# Fitting an antibody to a DUF4926 protein

## The starting design

The target is a DUF4926 domain-containing protein from Corynebacterium, possibly just one domain of it, and the binder is an antibody Fv. All structures and binding outcomes here are predictions from computer models, not measurements.

Target sequence: MPFNLFQTVRLTTDIPADESIDPPEPALSAGTTGTVVDLLDGTAYLVEFADDQGRTIALPALTEDQITRA

Starting design: VH: QVQLVQSGAEVKKPGSSVKVSCKASGGFSSNDLFSWVRQAPGQGLEWMGGIITDDDKPNYAQKFQGRVTITADESTSTAYMELSSLRSEDTAVYYCARLYQEDELKMFWGQGTLVTVSS VL: DIVMTQSPDSLAVSLGERATINCKSSQSHFTGKYLARLGAWYQQKPGQPPKLLIYWGDNLASGVPDRFSGSGSGTDFTLTISSLQAEDVAVYYCQQFFISNMTFGQGTKVEIK

H: and L: mark the antibody's heavy and light chains, each numbered sequentially; residues without a prefix belong to the target.

Phe6 sits among H:Asn31, H:Leu33, H:Ile52, H:Leu99, L:Phe97 and L:Ile99. CDR-L1 reaches Leu46, Leu59 and Ala61, and its L:Arg37 forms a salt bridge with Asp38. L:Trp56 hydrogen-bonds to the Val37 backbone, while CDR-L3 lies against Glu48 and Thr56. Each candidate is compared with the baseline, the best design up to that point.

## The surface around Asp38 and Leu39

Which is predicted to bind more tightly, the baseline or a candidate with H:Gln101 to Tyr and L:Gly32 to Lys?

Result: The candidate, which becomes the baseline. In CDR-H3, H:Tyr101 meets Leu5 and Leu39 as glutamine did, and a ring may cover these greasy side chains better. L:Lys32 finds no stable partner, while L:Trp56 gains contact with Leu39. Neither mutation can be credited alone.

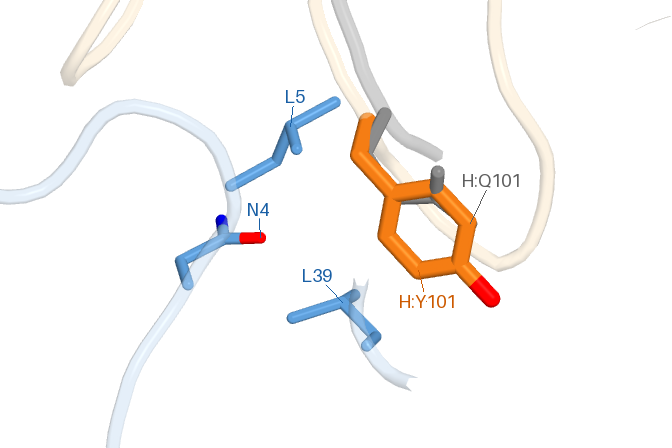
H:Gln101 to Tyr beside Leu5 and Leu39, with the old side chain gray, the new one orange and target residues blue. Dashes in these pictures mark polar contacts in a single prediction; some don't hold up in repeat predictions, and the text doesn't count them.

Should we expect L:Arg37 to Ile to change binding?

Result: Yes, it is predicted to be far worse. Arginine lies along Asp38 and Leu40 and pairs with the Asp38 carboxylate, whereas the short, uncharged isoleucine only grazes Asp38. Contacts with Phe6, Gln7 and Leu39 also disappear elsewhere, suggesting that the salt bridge steadies the wider interface.

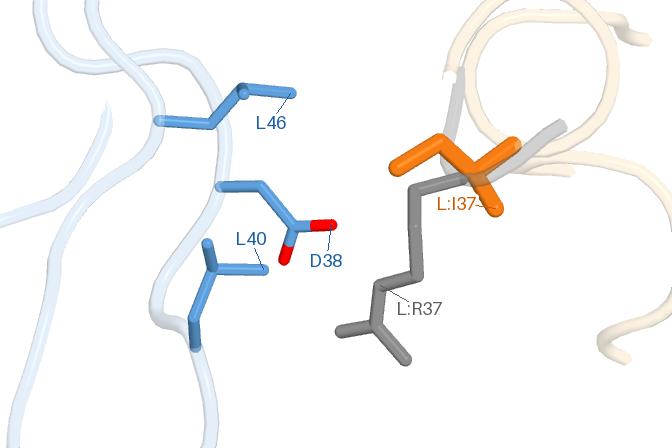
L:Arg37 to Ile near Asp38, Leu40 and Leu46.

## Around Phe6 and Leu59

Is a candidate with H:Leu33 to Trp and L:Phe98 to Trp predicted to bind more strongly?

Result: No, it appears weaker. H:Trp33 in CDR-H1 still meets Phe6, and L:Trp98 in CDR-L3 adds Leu59 to its contacts with Glu48 and Thr56. The contacts do not explain the decline, though either large ring could be a poor fit.

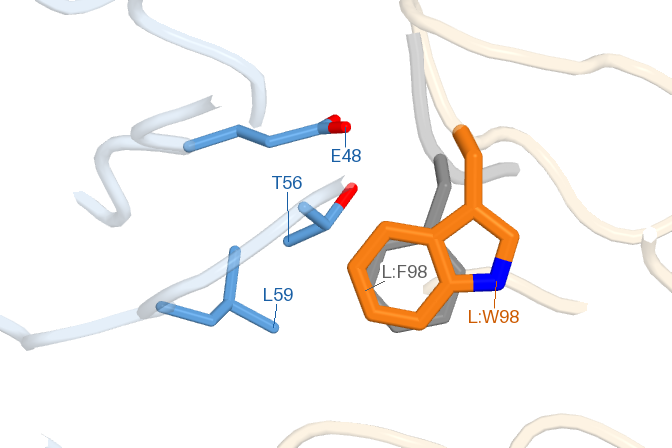
L:Phe98 to Trp beside Glu48, Thr56 and Leu59.

Which should bind more tightly, the baseline or a candidate with L:Thr31 to Val and L:Leu38 to Gly?

Result: The baseline, by prediction. Within CDR-L1, position 31 trades a faint touch on Ile21 for contact with Leu59, while position 38 gives up Leu59. L:Phe97 and L:Phe98 also lose their target contacts, so removing the leucine may loosen the neighboring CDR-L3.

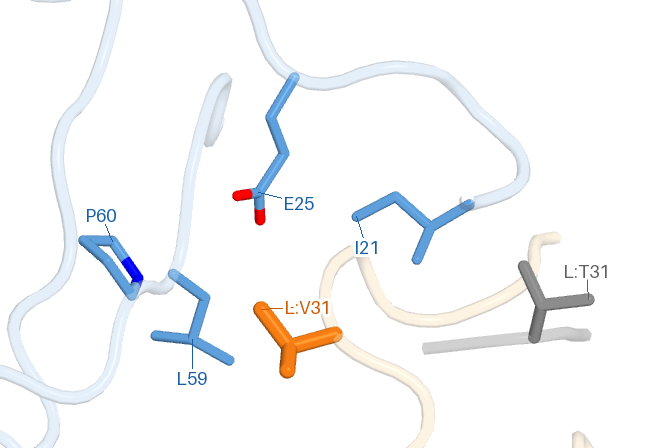
L:Thr31 to Val near Ile21, Glu25 and Leu59, with the old binder overlaid on the new pose.

Would H:Leu33 to Arg with H:Tyr100 to Phe leave binding intact?

Result: No, the model has it worsening. H:Arg33 still touches Phe6 but brings a charge into a largely nonpolar cluster, a plausible cost. H:Phe100 in CDR-H3 loses the tyrosine's marginal contact with Phe6, and L:Phe97 lets go of that ring too.

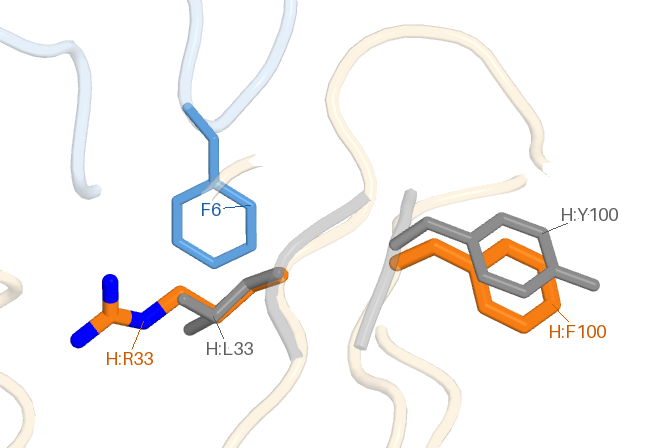
H:Leu33 to Arg and H:Tyr100 to Phe around Phe6.

Does the prediction favor H:Leu105 to Phe together with L:Tyr34 to Ala?

Result: No, binding appears weaker. H:Phe105 in CDR-H3 makes fuller contact with Leu5. In CDR-L1, however, the tyrosine spans Leu40, Leu46 and Ala61, while alanine merely brushes Leu46 and Leu59. Uncovering that hydrophobic patch probably outweighs any gain.

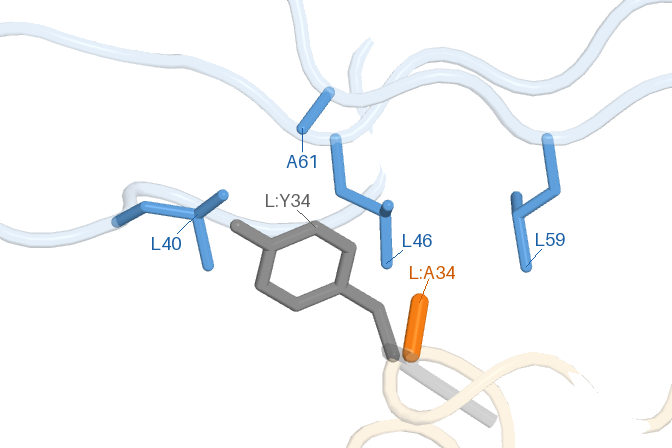
L:Tyr34 to Ala among Leu40, Leu46, Leu59 and Ala61.

## CDR-H1, CDR-L1 and the tip of CDR-L3

Compare the baseline with a candidate carrying H:Asn31 to Ile and L:Thr31 to Lys: which has the tighter predicted binding?

Result: The candidate, and both mutations carry forward. H:Ile31 keeps the contacts with Phe6 and Gln7, offering the ring a more hydrophobic neighbor. Where threonine only skimmed Ile21, L:Lys31 rests against it and forms a salt bridge with Asp18. Either mutation, or both, could be responsible.

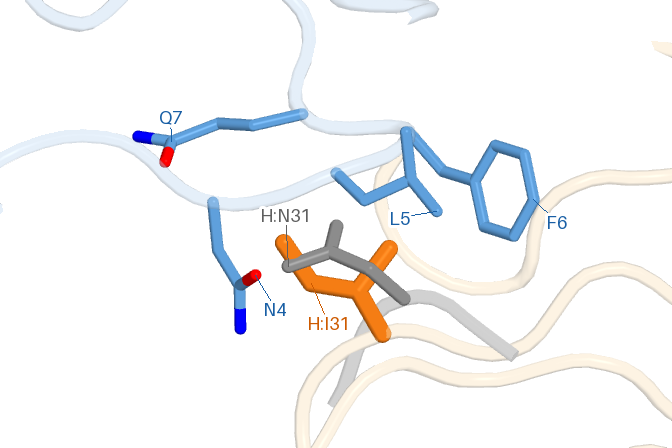
H:Asn31 to Ile beside Phe6 and Gln7.

Should we expect L:Ser100 to Ile to alter binding?

Result: Yes, for the worse in the model. The serine hydrogen-bonds to Glu48 and Thr56, and its backbone also bonds to Glu48. Isoleucine loses these bonds and leans on Arg55 and Thr56, while L:Ile99 slips off Val37. Its branched shape may fit too poorly to repay the loss.

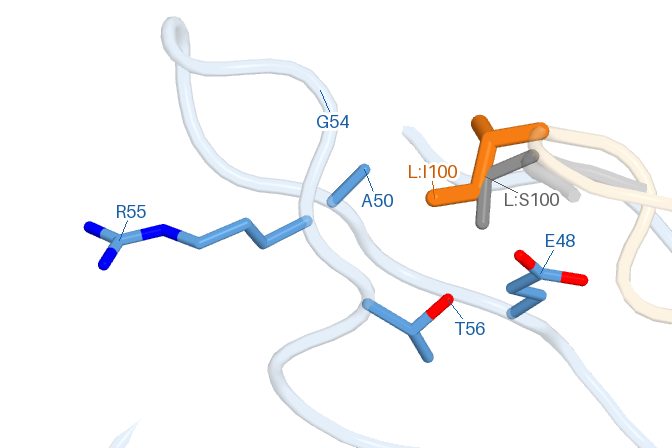
L:Ser100 to Ile near Glu48, Arg55 and Thr56.

Is stronger binding predicted for L:Lys31 to Asp with L:Ser100 to Asp?

Result: No, it appears far weaker. L:Asp31 forfeits the salt bridge with Asp18. L:Asp100 keeps a hydrogen bond to Thr56 but sets its negative charge beside Glu48. Both add acid to an acidic surface, so repulsion is a likely cause.

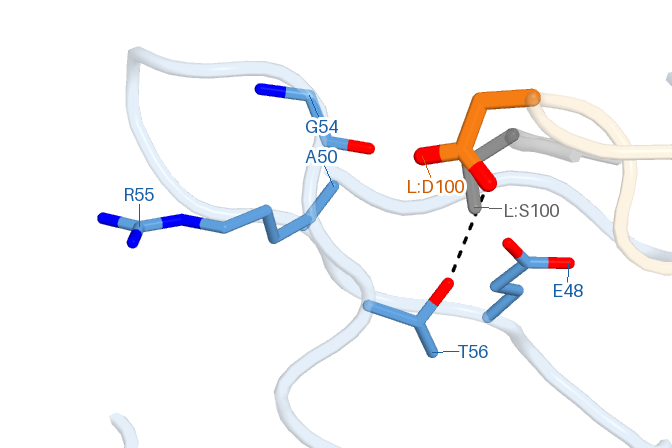
L:Ser100 to Asp near Glu48, Gly54 and Thr56.

Which is modeled as the tighter binder, the baseline or a candidate with H:Leu105 to Phe and L:Leu38 to Phe?

Result: The baseline, by a wide margin. H:Phe105 reaches Leu5 and Phe6, and L:Phe38 meets Val37, Leu46 and Leu59, where both leucines had only glancing contact. Yet L:Trp56 loses its hydrogen bond to the Val37 backbone, and L:Tyr34 leaves Leu59. The extra bulk may push neighbors out of place.

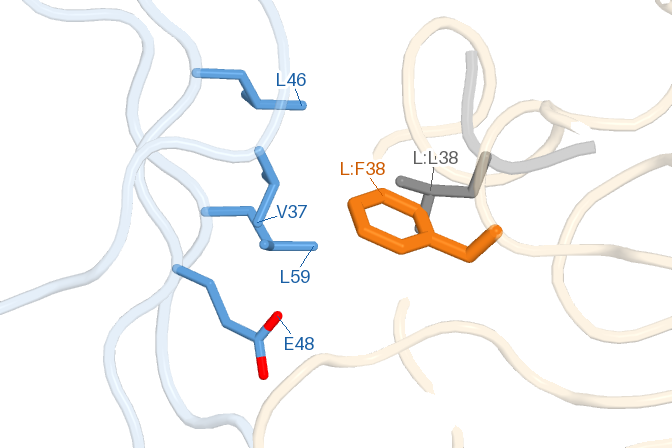
L:Leu38 to Phe among Val37, Leu46 and Leu59.

## Along Thr35, Val37 and Glu48

Should we expect L:Ser100 to Phe to leave binding intact or change it?

Result: Leave it intact, according to the prediction, so serine stays. The hydrogen bonds vanish, but the ring lies against Glu48 and Ala50. This packing apparently compensates as isoleucine's does not, so the serine's bonds seem replaceable.

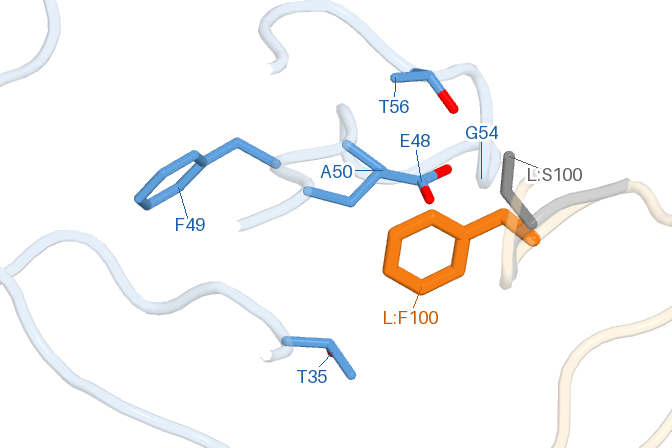
L:Ser100 to Phe near Glu48, Ala50 and Thr56.

Is L:Ile99 to Val predicted to strengthen binding?

Result: No, it appears comparable, and isoleucine stays. Valine loses some packing with Glu48 but keeps the backbone hydrogen bond to it, along with contacts to Phe6, Thr35 and Val37. A slightly smaller branched side chain seems sufficient in this CDR-L3 position.

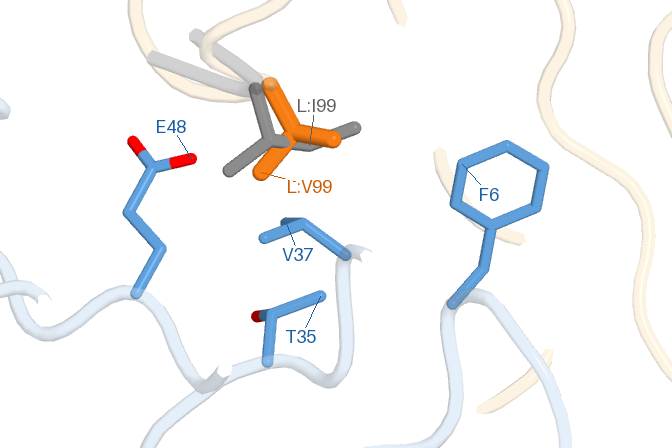
L:Ile99 to Val among Phe6, Thr35, Val37 and Glu48.

Which should bind more tightly, the baseline or a candidate with L:Ile99 to Lys?

Result: The baseline, by far, in the model. Lysine retains Thr35 and the backbone hydrogen bond but loses Phe6 and Val37, and it forms no salt bridge with Glu48. Despite the nearby acid, this site seems to need nonpolar packing.

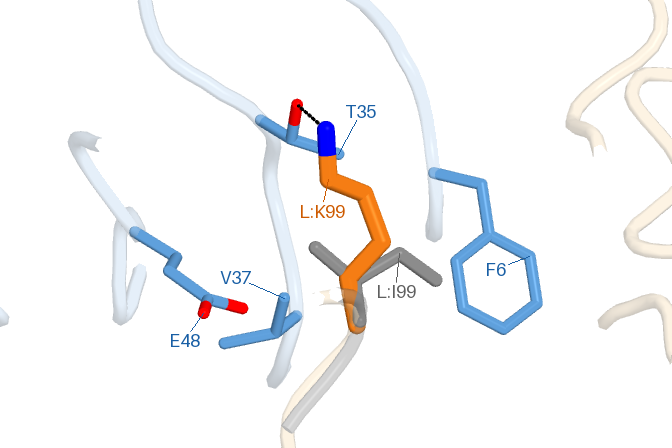
L:Ile99 to Lys among Phe6, Thr35, Val37 and Glu48.

## CDR-L1 and the heavy-chain loops

Should we expect H:Tyr101 to Asp with L:Tyr34 to Met to change binding?

Result: Yes, it is predicted to be much worse. H:Asp101 keeps Leu5 but loses Leu39 and puts a charge by a hydrophobic surface. L:Met34 touches Leu40 and Leu46 but gives up Leu59 and Ala61. L:Ile99 also loses packing with Thr35 and Glu48. Losing either ring could contribute.

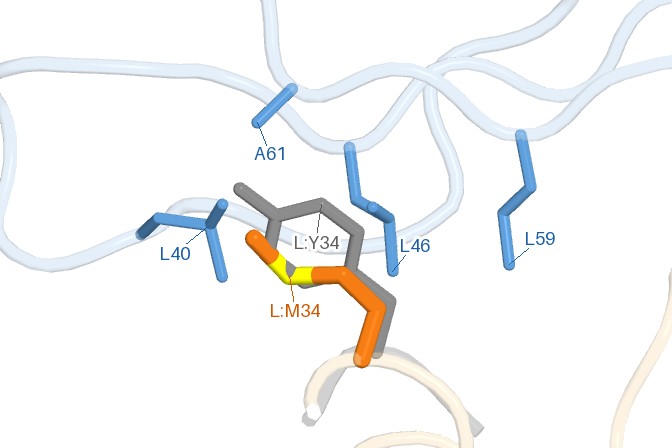
L:Tyr34 to Met near Leu40, Leu46, Leu59 and Ala61.

Is L:Leu35 to Gly predicted to make binding stronger?

Result: Yes, it appears stronger, and this candidate becomes the baseline. The leucine has no lasting target contact, and glycine only grazes Leu59, so the effect is probably indirect. L:His29 leaves Pro23 and hydrogen-bonds to Glu25 and the Thr56 backbone, as L:Phe30 withdraws from both. Glycine's flexibility may let CDR-L1 settle into a better shape.

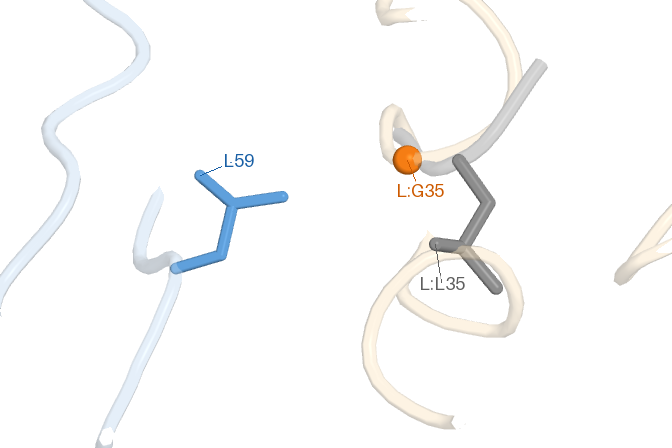
L:Leu35 to Gly near Leu59.

Which has the tighter predicted binding, the baseline or a candidate with H:Leu33 to Phe and L:Tyr34 to Lys?

Result: The baseline. H:Phe33 meets Phe6 just as leucine does. L:Lys34 makes only slight contact with Leu40 and Leu46 and loses Ala61, probably because a flexible, charged chain covers this patch poorly. Every replacement of H:Leu33 or L:Tyr34 does worse, but always alongside another mutation, so their separate costs are unknown.

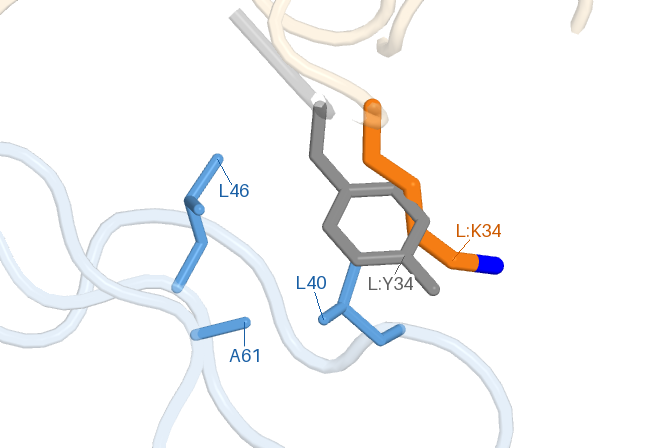
L:Tyr34 to Lys near Leu40, Leu46 and Ala61.

## What the target wants

The best design carries H:Asn31 to Ile, H:Gln101 to Tyr, L:Thr31 to Lys, L:Gly32 to Lys and L:Leu35 to Gly. It is predicted to bind far better than the start, with a confidently modeled interface.

Final design: VH: QVQLVQSGAEVKKPGSSVKVSCKASGGFSSIDLFSWVRQAPGQGLEWMGGIITDDDKPNYAQKFQGRVTITADESTSTAYMELSSLRSEDTAVYYCARLYYEDELKMFWGQGTLVTVSS VL: DIVMTQSPDSLAVSLGERATINCKSSQSHFKKKYGARLGAWYQQKPGQPPKLLIYWGDNLASGVPDRFSGSGSGTDFTLTISSLQAEDVAVYYCQQFFISNMTFGQGTKVEIK

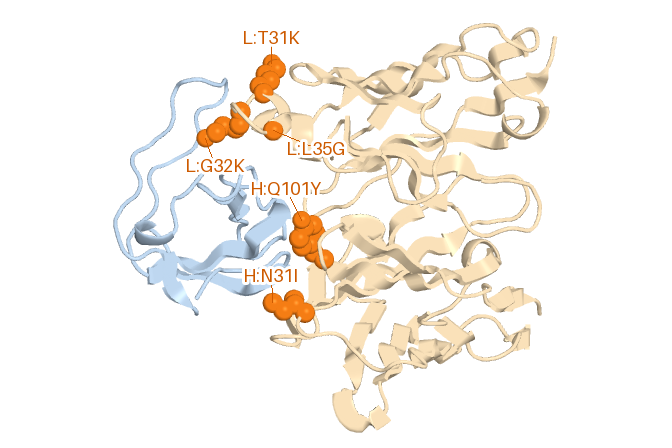
The final complex, with the target pale blue, the binder pale orange and side chains that differ from the start as orange spheres.

The predictions favor moderately sized nonpolar side chains around Phe6: H:Ile31, H:Leu33, H:Ile52, H:Leu99 and isoleucine or valine at L:99. The best design covers the neighboring leucine patches with aromatic rings, H:Tyr101 and L:Trp56 at Leu5 and Leu39, and L:Tyr34 at Leu40 and Leu46.

They also favor positive charge facing the target's acidic residues. L:Arg37 at Asp38 is the clearest case. In the final model, L:Lys32 bridges Asp18 and Glu25, and L:Lys31 is no longer a main contact. Glycine suits L:35, probably by helping L:His29 reach Glu25 and Thr56. Beside Glu48, L:100 accepts a hydrogen-bonding serine or a well-seated phenylalanine.

The predictions argue against losing L:Arg37, placing lysine at L:99 or placing isoleucine at L:100. Less directly, the paired mutations warn against acids at L:31, L:100 and H:101, removing the L:Tyr34 ring, enlarging H:Leu33, and either shrinking or enlarging L:Leu38. Added contact alone is a poor guide on this surface, especially when existing interactions are displaced.